Side Chains at the Interface Between Thioredoxin and an Antibody Fv

The target is thioredoxin from bacteria; the sequence shown may be one domain of a longer protein.

Target sequence: MGNFATDVTDAAFESNVLGSDKPVLVDFWAEWCGPCRMIAPSVEAVAEEFKGRASFYKMNVDENPVVPDKFGIRGIPTLILFKGGVEQERIVGAVSREAIAKVVGKYAGTAEAAA

The binder is an antibody Fv, and residues in each chain are numbered sequentially from the first one shown.

Starting heavy and light chains: VH: EVQLQESGPSLVKPSQTLSLTCSVTGDSAGRRAWSWIRKFPGNKLEYMGYIDVFDNTDYHPSLKSRISITRDTSKNQHYLQLSSVTTEDTATYYCANKSLDYWGEGTLVTVSA VL: DIVLTQSPATLSVTPGDSVSLSCRASQSLGKELHWYQQKSHESPRLLIKYANKLLSGIPSRFSGSGSGTDFTLSINSVETEDFGMYFCQQALTNLGTFGGGTKLEIK

In silico complex, binder last:
Amino acid sequence: MGNFATDVTDAAFESNVLGSDKPVLVDFWAEWCGPCRMIAPSVEAVAEEFKGRASFYKMNVDENPVVPDKFGIRGIPTLILFKGGVEQERIVGAVSREAIAKVVGKYAGTAEAAA
Amino acid sequence: EVQLQESGPSLVKPSQTLSLTCSVTGDSAGRRAWSWIRKFPGNKLEYMGYIDVFDNTDYHPSLKSRISITRDTSKNQHYLQLSSVTTEDTATYYCANKSLDYWGEGTLVTVSA
Amino acid sequence: DIVLTQSPATLSVTPGDSVSLSCRASQSLGKELHWYQQKSHESPRLLIKYANKLLSGIPSRFSGSGSGTDFTLSINSVETEDFGMYFCQQALTNLGTFGGGTKLEIK
Repeated sequence: MGNFATDVTDAAFESNVLGSDKPVLVDFWAEWCGPCRMIAPSVEAVAEEFKGRASFYKMNVDENPVVPDKFGIRGIPTLILFKGGVEQERIVGAVSREAIAKVVGKYAGTAEAAA
Repeated sequence: EVQLQESGPSLVKPSQTLSLTCSVTGDSAGRRAWSWIRKFPGNKLEYMGYIDVFDNTDYHPSLKSRISITRDTSKNQHYLQLSSVTTEDTATYYCANKSLDYWGEGTLVTVSA
Repeated sequence: DIVLTQSPATLSVTPGDSVSLSCRASQSLGKELHWYQQKSHESPRLLIKYANKLLSGIPSRFSGSGSGTDFTLSINSVETEDFGMYFCQQALTNLGTFGGGTKLEIK
């Protein structure tokens, strides 16, 4: 496991996510969430694939209640793609690496899948 | 550091509703997923249920008809109600976070006529 | 229903002994198994997550191993403060079930 997707808090969310000049994917998770743990390697792999073109963060909803409430998060995992300070797209539930990469690619340009 | 404290009656009569409060303090006393666990005489542990950060609940199948877990975030409290108790509900009741790394001190509740 | 069977029910040892406590699951858990210690008149204390991840602050004489259906908690050179109950808990489901416990007591 690398650390291309890094933690973000309620306090840092405005500057790091909404203030970014890049597309930002935020992975909303909690330790008690089995499906969240299952997709974590896929999020990390996509974060490495899009390094420099998109930013990736993880937000623990047990420790950071403000942002999840603001964006109406009703279940986890939830992945939200932000660009220009605005939510563009979200994925609710466990999904494949390919599905995550397709969403990110729409906003950061397509990363060529290694064949 | 999160700290949890159970409060409520230590003696409840059969057929009544057991009502317990968990008070949460510390750095992360905000909205979390919270659980209730009980330990029966004889050292058997039972995960009773939880309320998650989104107010979704999930309950042990044997308790679904009698259990309610709720919360009041403004008071940093969450609650257990167990209706129609019998002597088989005599146990030590613990509140904890969903991941069970923070536990309250536990409160013994005896159900007796 | 996932059933966890802990053995032995009671283990009597002398301080300094090394011991292993068994937890067997009725179906594969992968590594979704946690271990707890509960001393008399105390709340349970989480020792090990995910079969082998020792929590910060837990003495290094504790270790966990196993995956699938067979899990072991090992205590190398038991100390007097280690006596008490030990429980395993499956973390595969949201309402993770507990084993019946092993009592570690002084011989």

Everything below, structures and effects on binding alike, was computed; no laboratory measurement of binding stands behind any of it.

The first design carried K49R in the light chain. Lys49, a framework residue, formed a salt bridge with Glu31 of the target. The mutation was predicted to be deleterious, and the starting antibody remained the incumbent. The model gave no dependable placement for Arg49. Since arginine keeps the positive charge, charge alone does not account for the loss, and the contacts offer no further explanation.

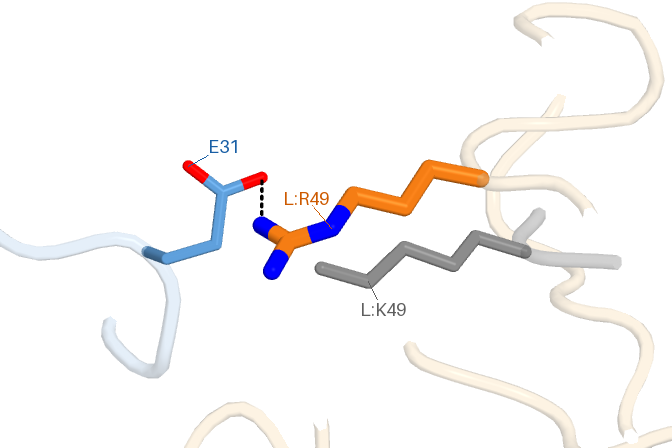
Light-chain K49R beside target Glu31, with the old side chain in gray, the new one in orange and the target in blue. Only one of the repeated predictions is pictured each time, with dashes for its possible hydrogen bonds; some don't hold up in repeat predictions, and the text doesn't count them.

The second design joined heavy-chain R32L to the same light-chain K49R. Arg32, in CDR-H1, lay against target Asp62, while light Lys49 held its salt bridge with Glu31. Predicted affinity decreased sharply, and the incumbent stayed in place. Neither new side chain could be positioned with confidence. Leucine cannot offer a positive charge to Asp62, which probably hurt, although the pairing does not separate its effect from that of K49R.

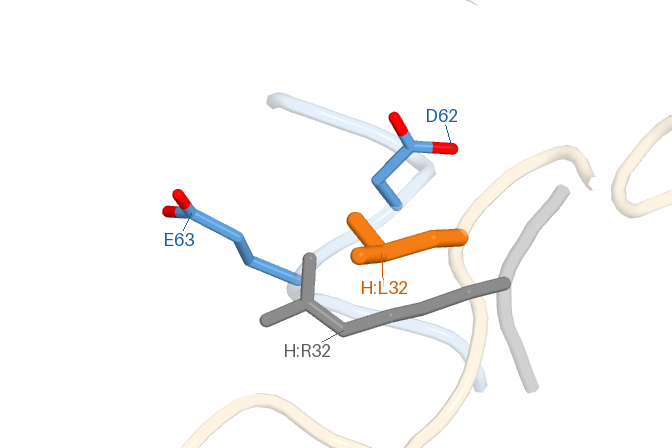
Heavy-chain R32L near target residues Asp62 and Glu63.

Next came heavy-chain F54Y with light-chain Y50H. Phe54, in CDR-H2, sat against a target stretch made of Ile73, Arg74, Gly75 and Ile76. Light Tyr50, in CDR-L2, both contacted Arg37 and hydrogen-bonded to it. The modelled interaction became much weaker, so the incumbent was kept. The new residues had no reliable modelled contacts. Tyrosine adds a polar hydroxyl where phenylalanine had met a partly greasy surface, and histidine has a smaller ring than tyrosine; either change may have contributed.

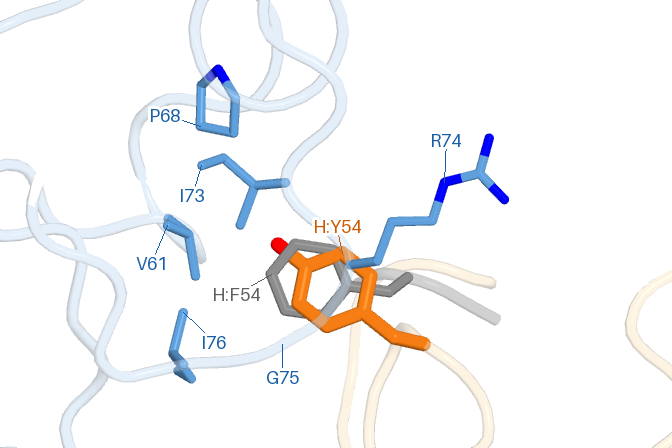
Heavy-chain F54Y with target residues Val61, Pro68, Ile73, Arg74, Gly75 and Ile76.

Light-chain position 49 was then changed again, this time by K49T alone, replacing the lysine that paired with Glu31. This design was predicted to bind far more weakly, and the incumbent did not change. Thr49 had no trustworthy placement. Threonine is shorter and uncharged, so it cannot rebuild the salt bridge, a likely reason for the large loss.

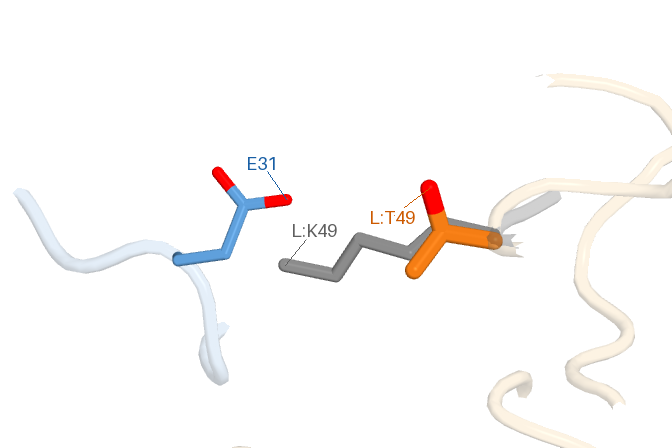
Light-chain K49T beside target Glu31.

Y50K, in the light chain, replaced the tyrosine that contacted and hydrogen-bonded to target Arg37. It was predicted to be deleterious, and the incumbent was retained. No firm contact could be assigned to Lys50. The change removes an aromatic ring and brings a positive charge towards an arginine, and both would be expected to weaken this contact.

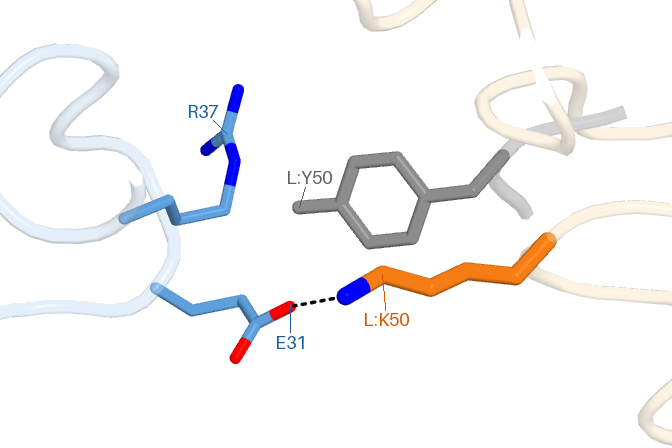
Light-chain Y50K with target residues Glu31 and Arg37.

Another design combined two heavy-chain mutations, F54D and K98R. Phe54 covered Ile73, Arg74, Gly75 and Ile76, and Lys98, in CDR-H3, rested against target Trp32. Predicted affinity fell by a wide margin, leaving the incumbent unchanged. Neither Asp54 nor Arg98 was placed reliably. Aspartate is small and charged, a poor substitute for an aromatic ring beside two isoleucines, but the part played by K98R cannot be separated out.

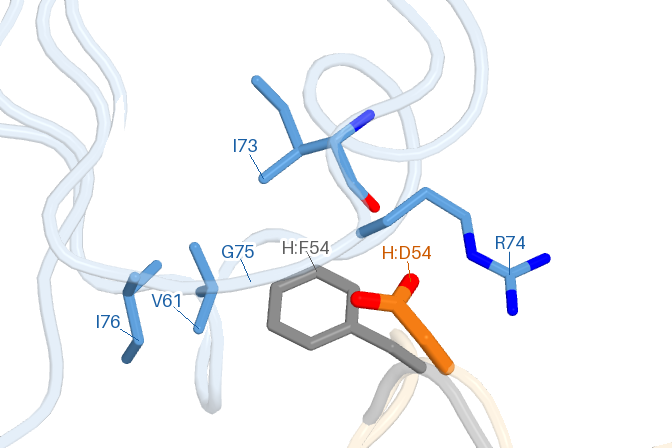
Heavy-chain F54D, laid onto the earlier design's pose, with target residues Val61, Ile73, Arg74, Gly75 and Ile76.

In CDR-H1, heavy-chain R31S replaced an arginine that lay against target Pro65. The antibody was predicted to bind more weakly, and the incumbent stood. Ser31 made no contact that the model could support. Serine is much shorter than arginine, so the likeliest loss is reach across to the proline.

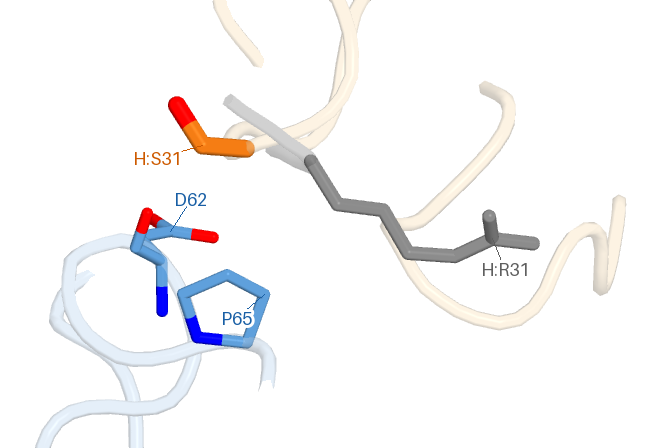
Heavy-chain R31S near target residues Asp62 and Pro65.

Heavy-chain V53I was a conservative mutation in CDR-H2, where Val53 touched target Val61. Even so, the modelled interaction got weaker, and the incumbent was carried on unaltered. The position of Ile53 was uncertain. Isoleucine is as nonpolar as valine but bulkier, which suggests that extra greasy volume is of no help here.

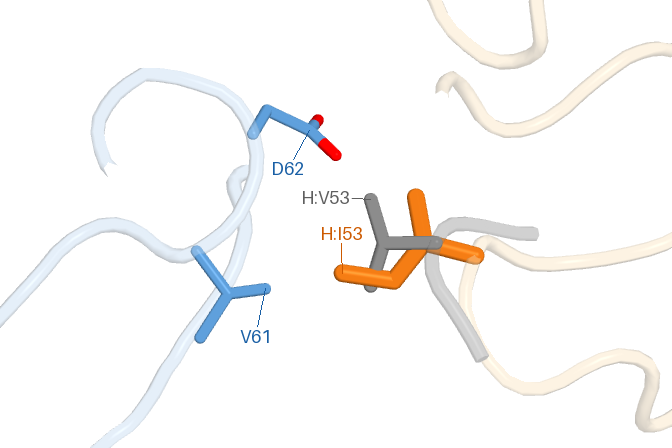
Heavy-chain V53I with target residues Val61 and Asp62.

The following design paired heavy-chain R31I with heavy-chain F54Y. Arg31 contacted Pro65, and Phe54 lay over Ile73, Arg74, Gly75 and Ile76. The two together were predicted to be strongly deleterious, and the incumbent remained. Both replacements lacked a well-defined placement. Isoleucine is shorter than arginine and tyrosine more polar than phenylalanine; which of them cost more is not resolved.

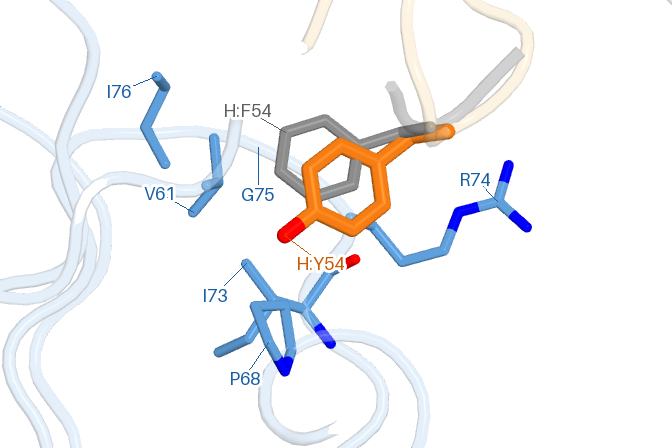
Heavy-chain F54Y, laid onto the earlier design's pose, with target residues Val61, Pro68, Ile73, Arg74, Gly75 and Ile76.

A33T altered a small heavy-chain residue in CDR-H1. Ala33 sat against target Trp32, and its backbone hydrogen-bonded to Asp62. Predicted affinity decreased, so the incumbent was not replaced. Thr33 had no settled position in the model. Threonine is larger, and crowding next to the broad tryptophan is a plausible cause.

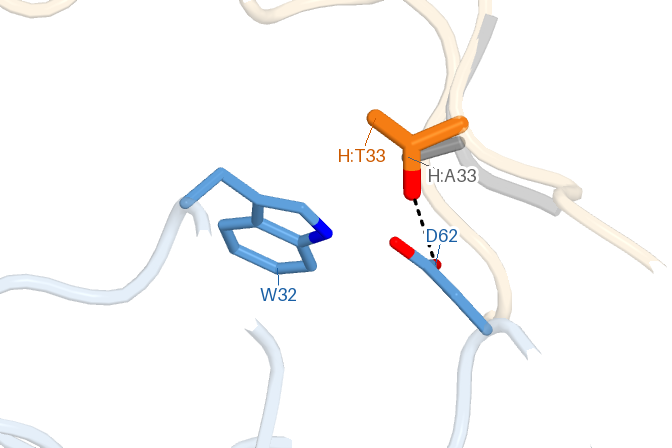
Heavy-chain A33T with target residues Trp32 and Asp62.

Heavy-chain position 53 was revisited with V53N, replacing the valine that touched Val61. The design was predicted to bind far more tightly and became the new incumbent. Asn53 hydrogen-bonded to both Trp32 and Asp62, while the backbone hydrogen bond from heavy Ala33 to Asp62 disappeared. Asparagine is close to valine in size but polar, so the gain probably comes from its ability to hydrogen-bond to these neighbors.

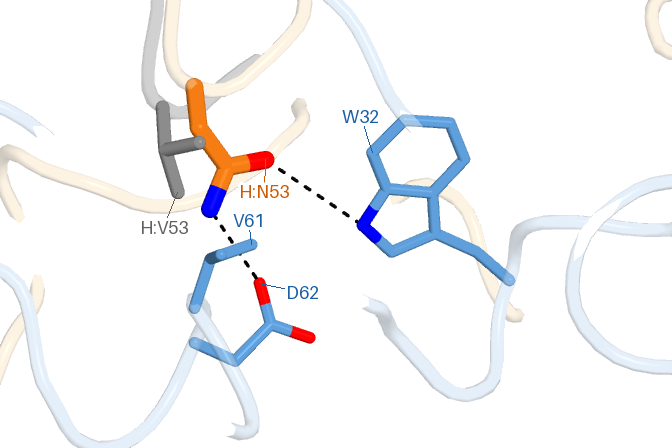
Heavy-chain V53N with target residues Trp32, Val61 and Asp62.

From this incumbent, a design combined heavy-chain N53V with heavy-chain K98R. Asn53 supplied the hydrogen bonds to Trp32 and Asp62, and Lys98 lay against Trp32. The modelled interaction was much weaker, and the incumbent, with Asn53, was kept. Val53 went back to touching Val61, and Arg98 still contacted Trp32. Losing the asparagine's hydrogen bonds fits the drop; whether K98R added to it cannot be told.

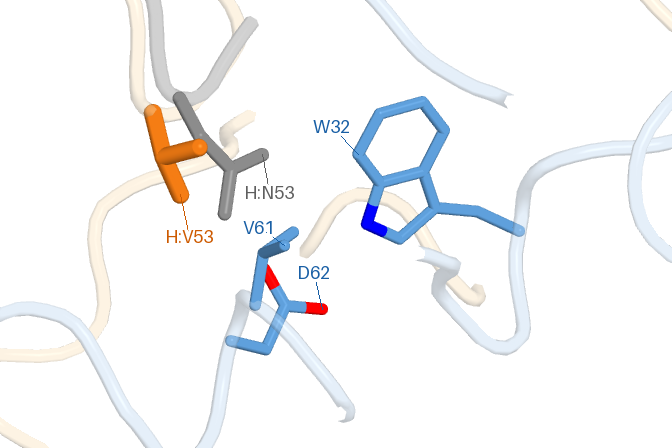
Heavy-chain N53V with target residues Trp32, Val61 and Asp62.

The next pair was heavy-chain N56R and light-chain Y50D. Asn56, in CDR-H2, hydrogen-bonded to the backbone of target Arg74; light Tyr50 now hydrogen-bonded to both Glu31 and Arg37 and lay against the latter. Predicted affinity dropped heavily, and the incumbent held. Neither new residue was modelled with confidence. Arg56 brings bulk and positive charge near another arginine, while Asp50 has no aromatic ring and puts a negative charge near Glu31. Both may matter, in unknown proportion.

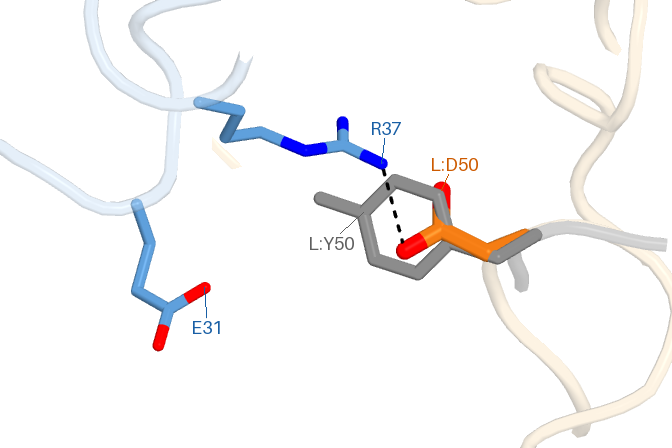
Light-chain Y50D with target residues Glu31 and Arg37.

Heavy-chain R32K returned to CDR-H1, where Arg32 now had only a marginal contact with Asp62. The mutation was predicted to be beneficial, and the design became the incumbent. Lys32 hydrogen-bonded to the backbone of Asp62. Because both residues are positively charged, the new hydrogen bond is a likelier source of the gain than charge itself.

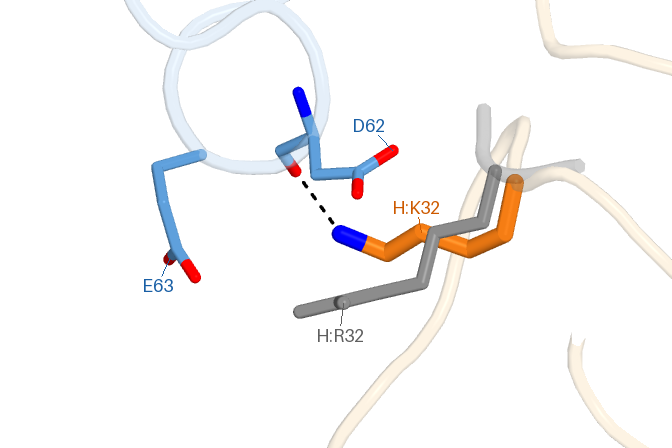
Heavy-chain R32K with target residues Asp62 and Glu63.

Two light-chain mutations, E32D and G96L, were then made together. Glu32, in CDR-L1, formed a salt bridge with target Arg37, whereas Gly96, in CDR-L3, had no steady contact with the target. The pair was predicted to bind more tightly and took over as the incumbent. Asp32 kept the salt bridge, and Leu96 still lacked a steady contact. Elsewhere, light Asn94 gained contact with Trp32, while the heavy Lys32 hydrogen bond to Asp62 and the light Lys49 salt bridge with Glu31 were lost. The contacts do not show which mutation brought the gain.

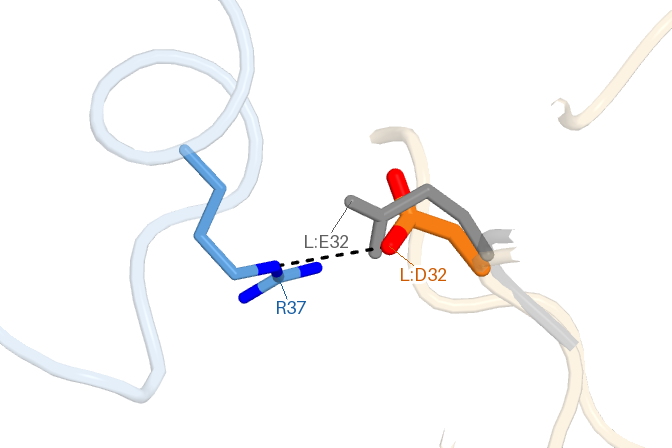
Light-chain E32D beside target Arg37.

That last incumbent is the best design overall, predicted to bind far more tightly than the starting antibody. It carries R32K and V53N in the heavy chain and E32D and G96L in the light chain.

Final heavy and light chains: VH: EVQLQESGPSLVKPSQTLSLTCSVTGDSAGRKAWSWIRKFPGNKLEYMGYIDNFDNTDYHPSLKSRISITRDTSKNQHYLQLSSVTTEDTATYYCANKSLDYWGEGTLVTVSA VL: DIVLTQSPATLSVTPGDSVSLSCRASQSLGKDLHWYQQKSHESPRLLIKYANKLLSGIPSRFSGSGSGTDFTLSINSVETEDFGMYFCQQALTNLLTFGGGTKLEIK

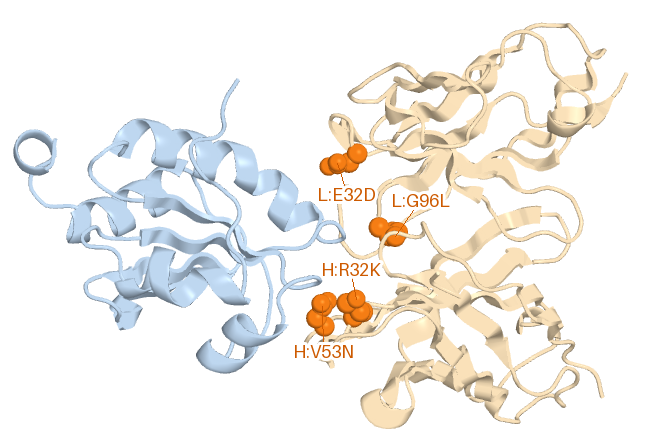
The whole final complex, with the target in pale blue, the binder in pale orange and the side chains that differ from the start as orange spheres.

What the predictions favor on this target is a set of distinct side chains, each suited to its neighbor. Heavy position 53 gives the clearest lesson: it wants a compact polar residue, asparagine, that can hydrogen-bond to Trp32 and Asp62, and neither valine nor isoleucine served as well. Heavy 54 appears to want phenylalanine against Val61, Ile73, Arg74, Gly75 and Ile76; tyrosine and aspartate are best avoided, though they were only tried alongside other mutations. Heavy 33 should stay small beside Trp32. At heavy 32, lysine was favored over arginine, and leucine fared badly in company with another mutation. Heavy Asn56, which hydrogen-bonds to the backbone of Arg74, is worth keeping, with the caution that its arginine replacement was never tested alone.

In the light chain, position 50 favors tyrosine, beside Arg37 and within hydrogen-bonding reach of Glu31. Lysine was worse on its own, and histidine and aspartate did poorly in combinations. Position 32 needs an acid to pair with Arg37, and aspartate can fill that role. Lysine at 49 was preferred to arginine and threonine in the starting antibody, but its salt bridge is absent from the final model, so its importance there is less certain. The same caution applies to heavy Arg31, which was better than serine early on but has no listed contact at the end. Heavy Lys98 still meets Trp32, and arginine in its place was never judged alone. The benefit of light E32D with G96L is best treated as belonging to the pair.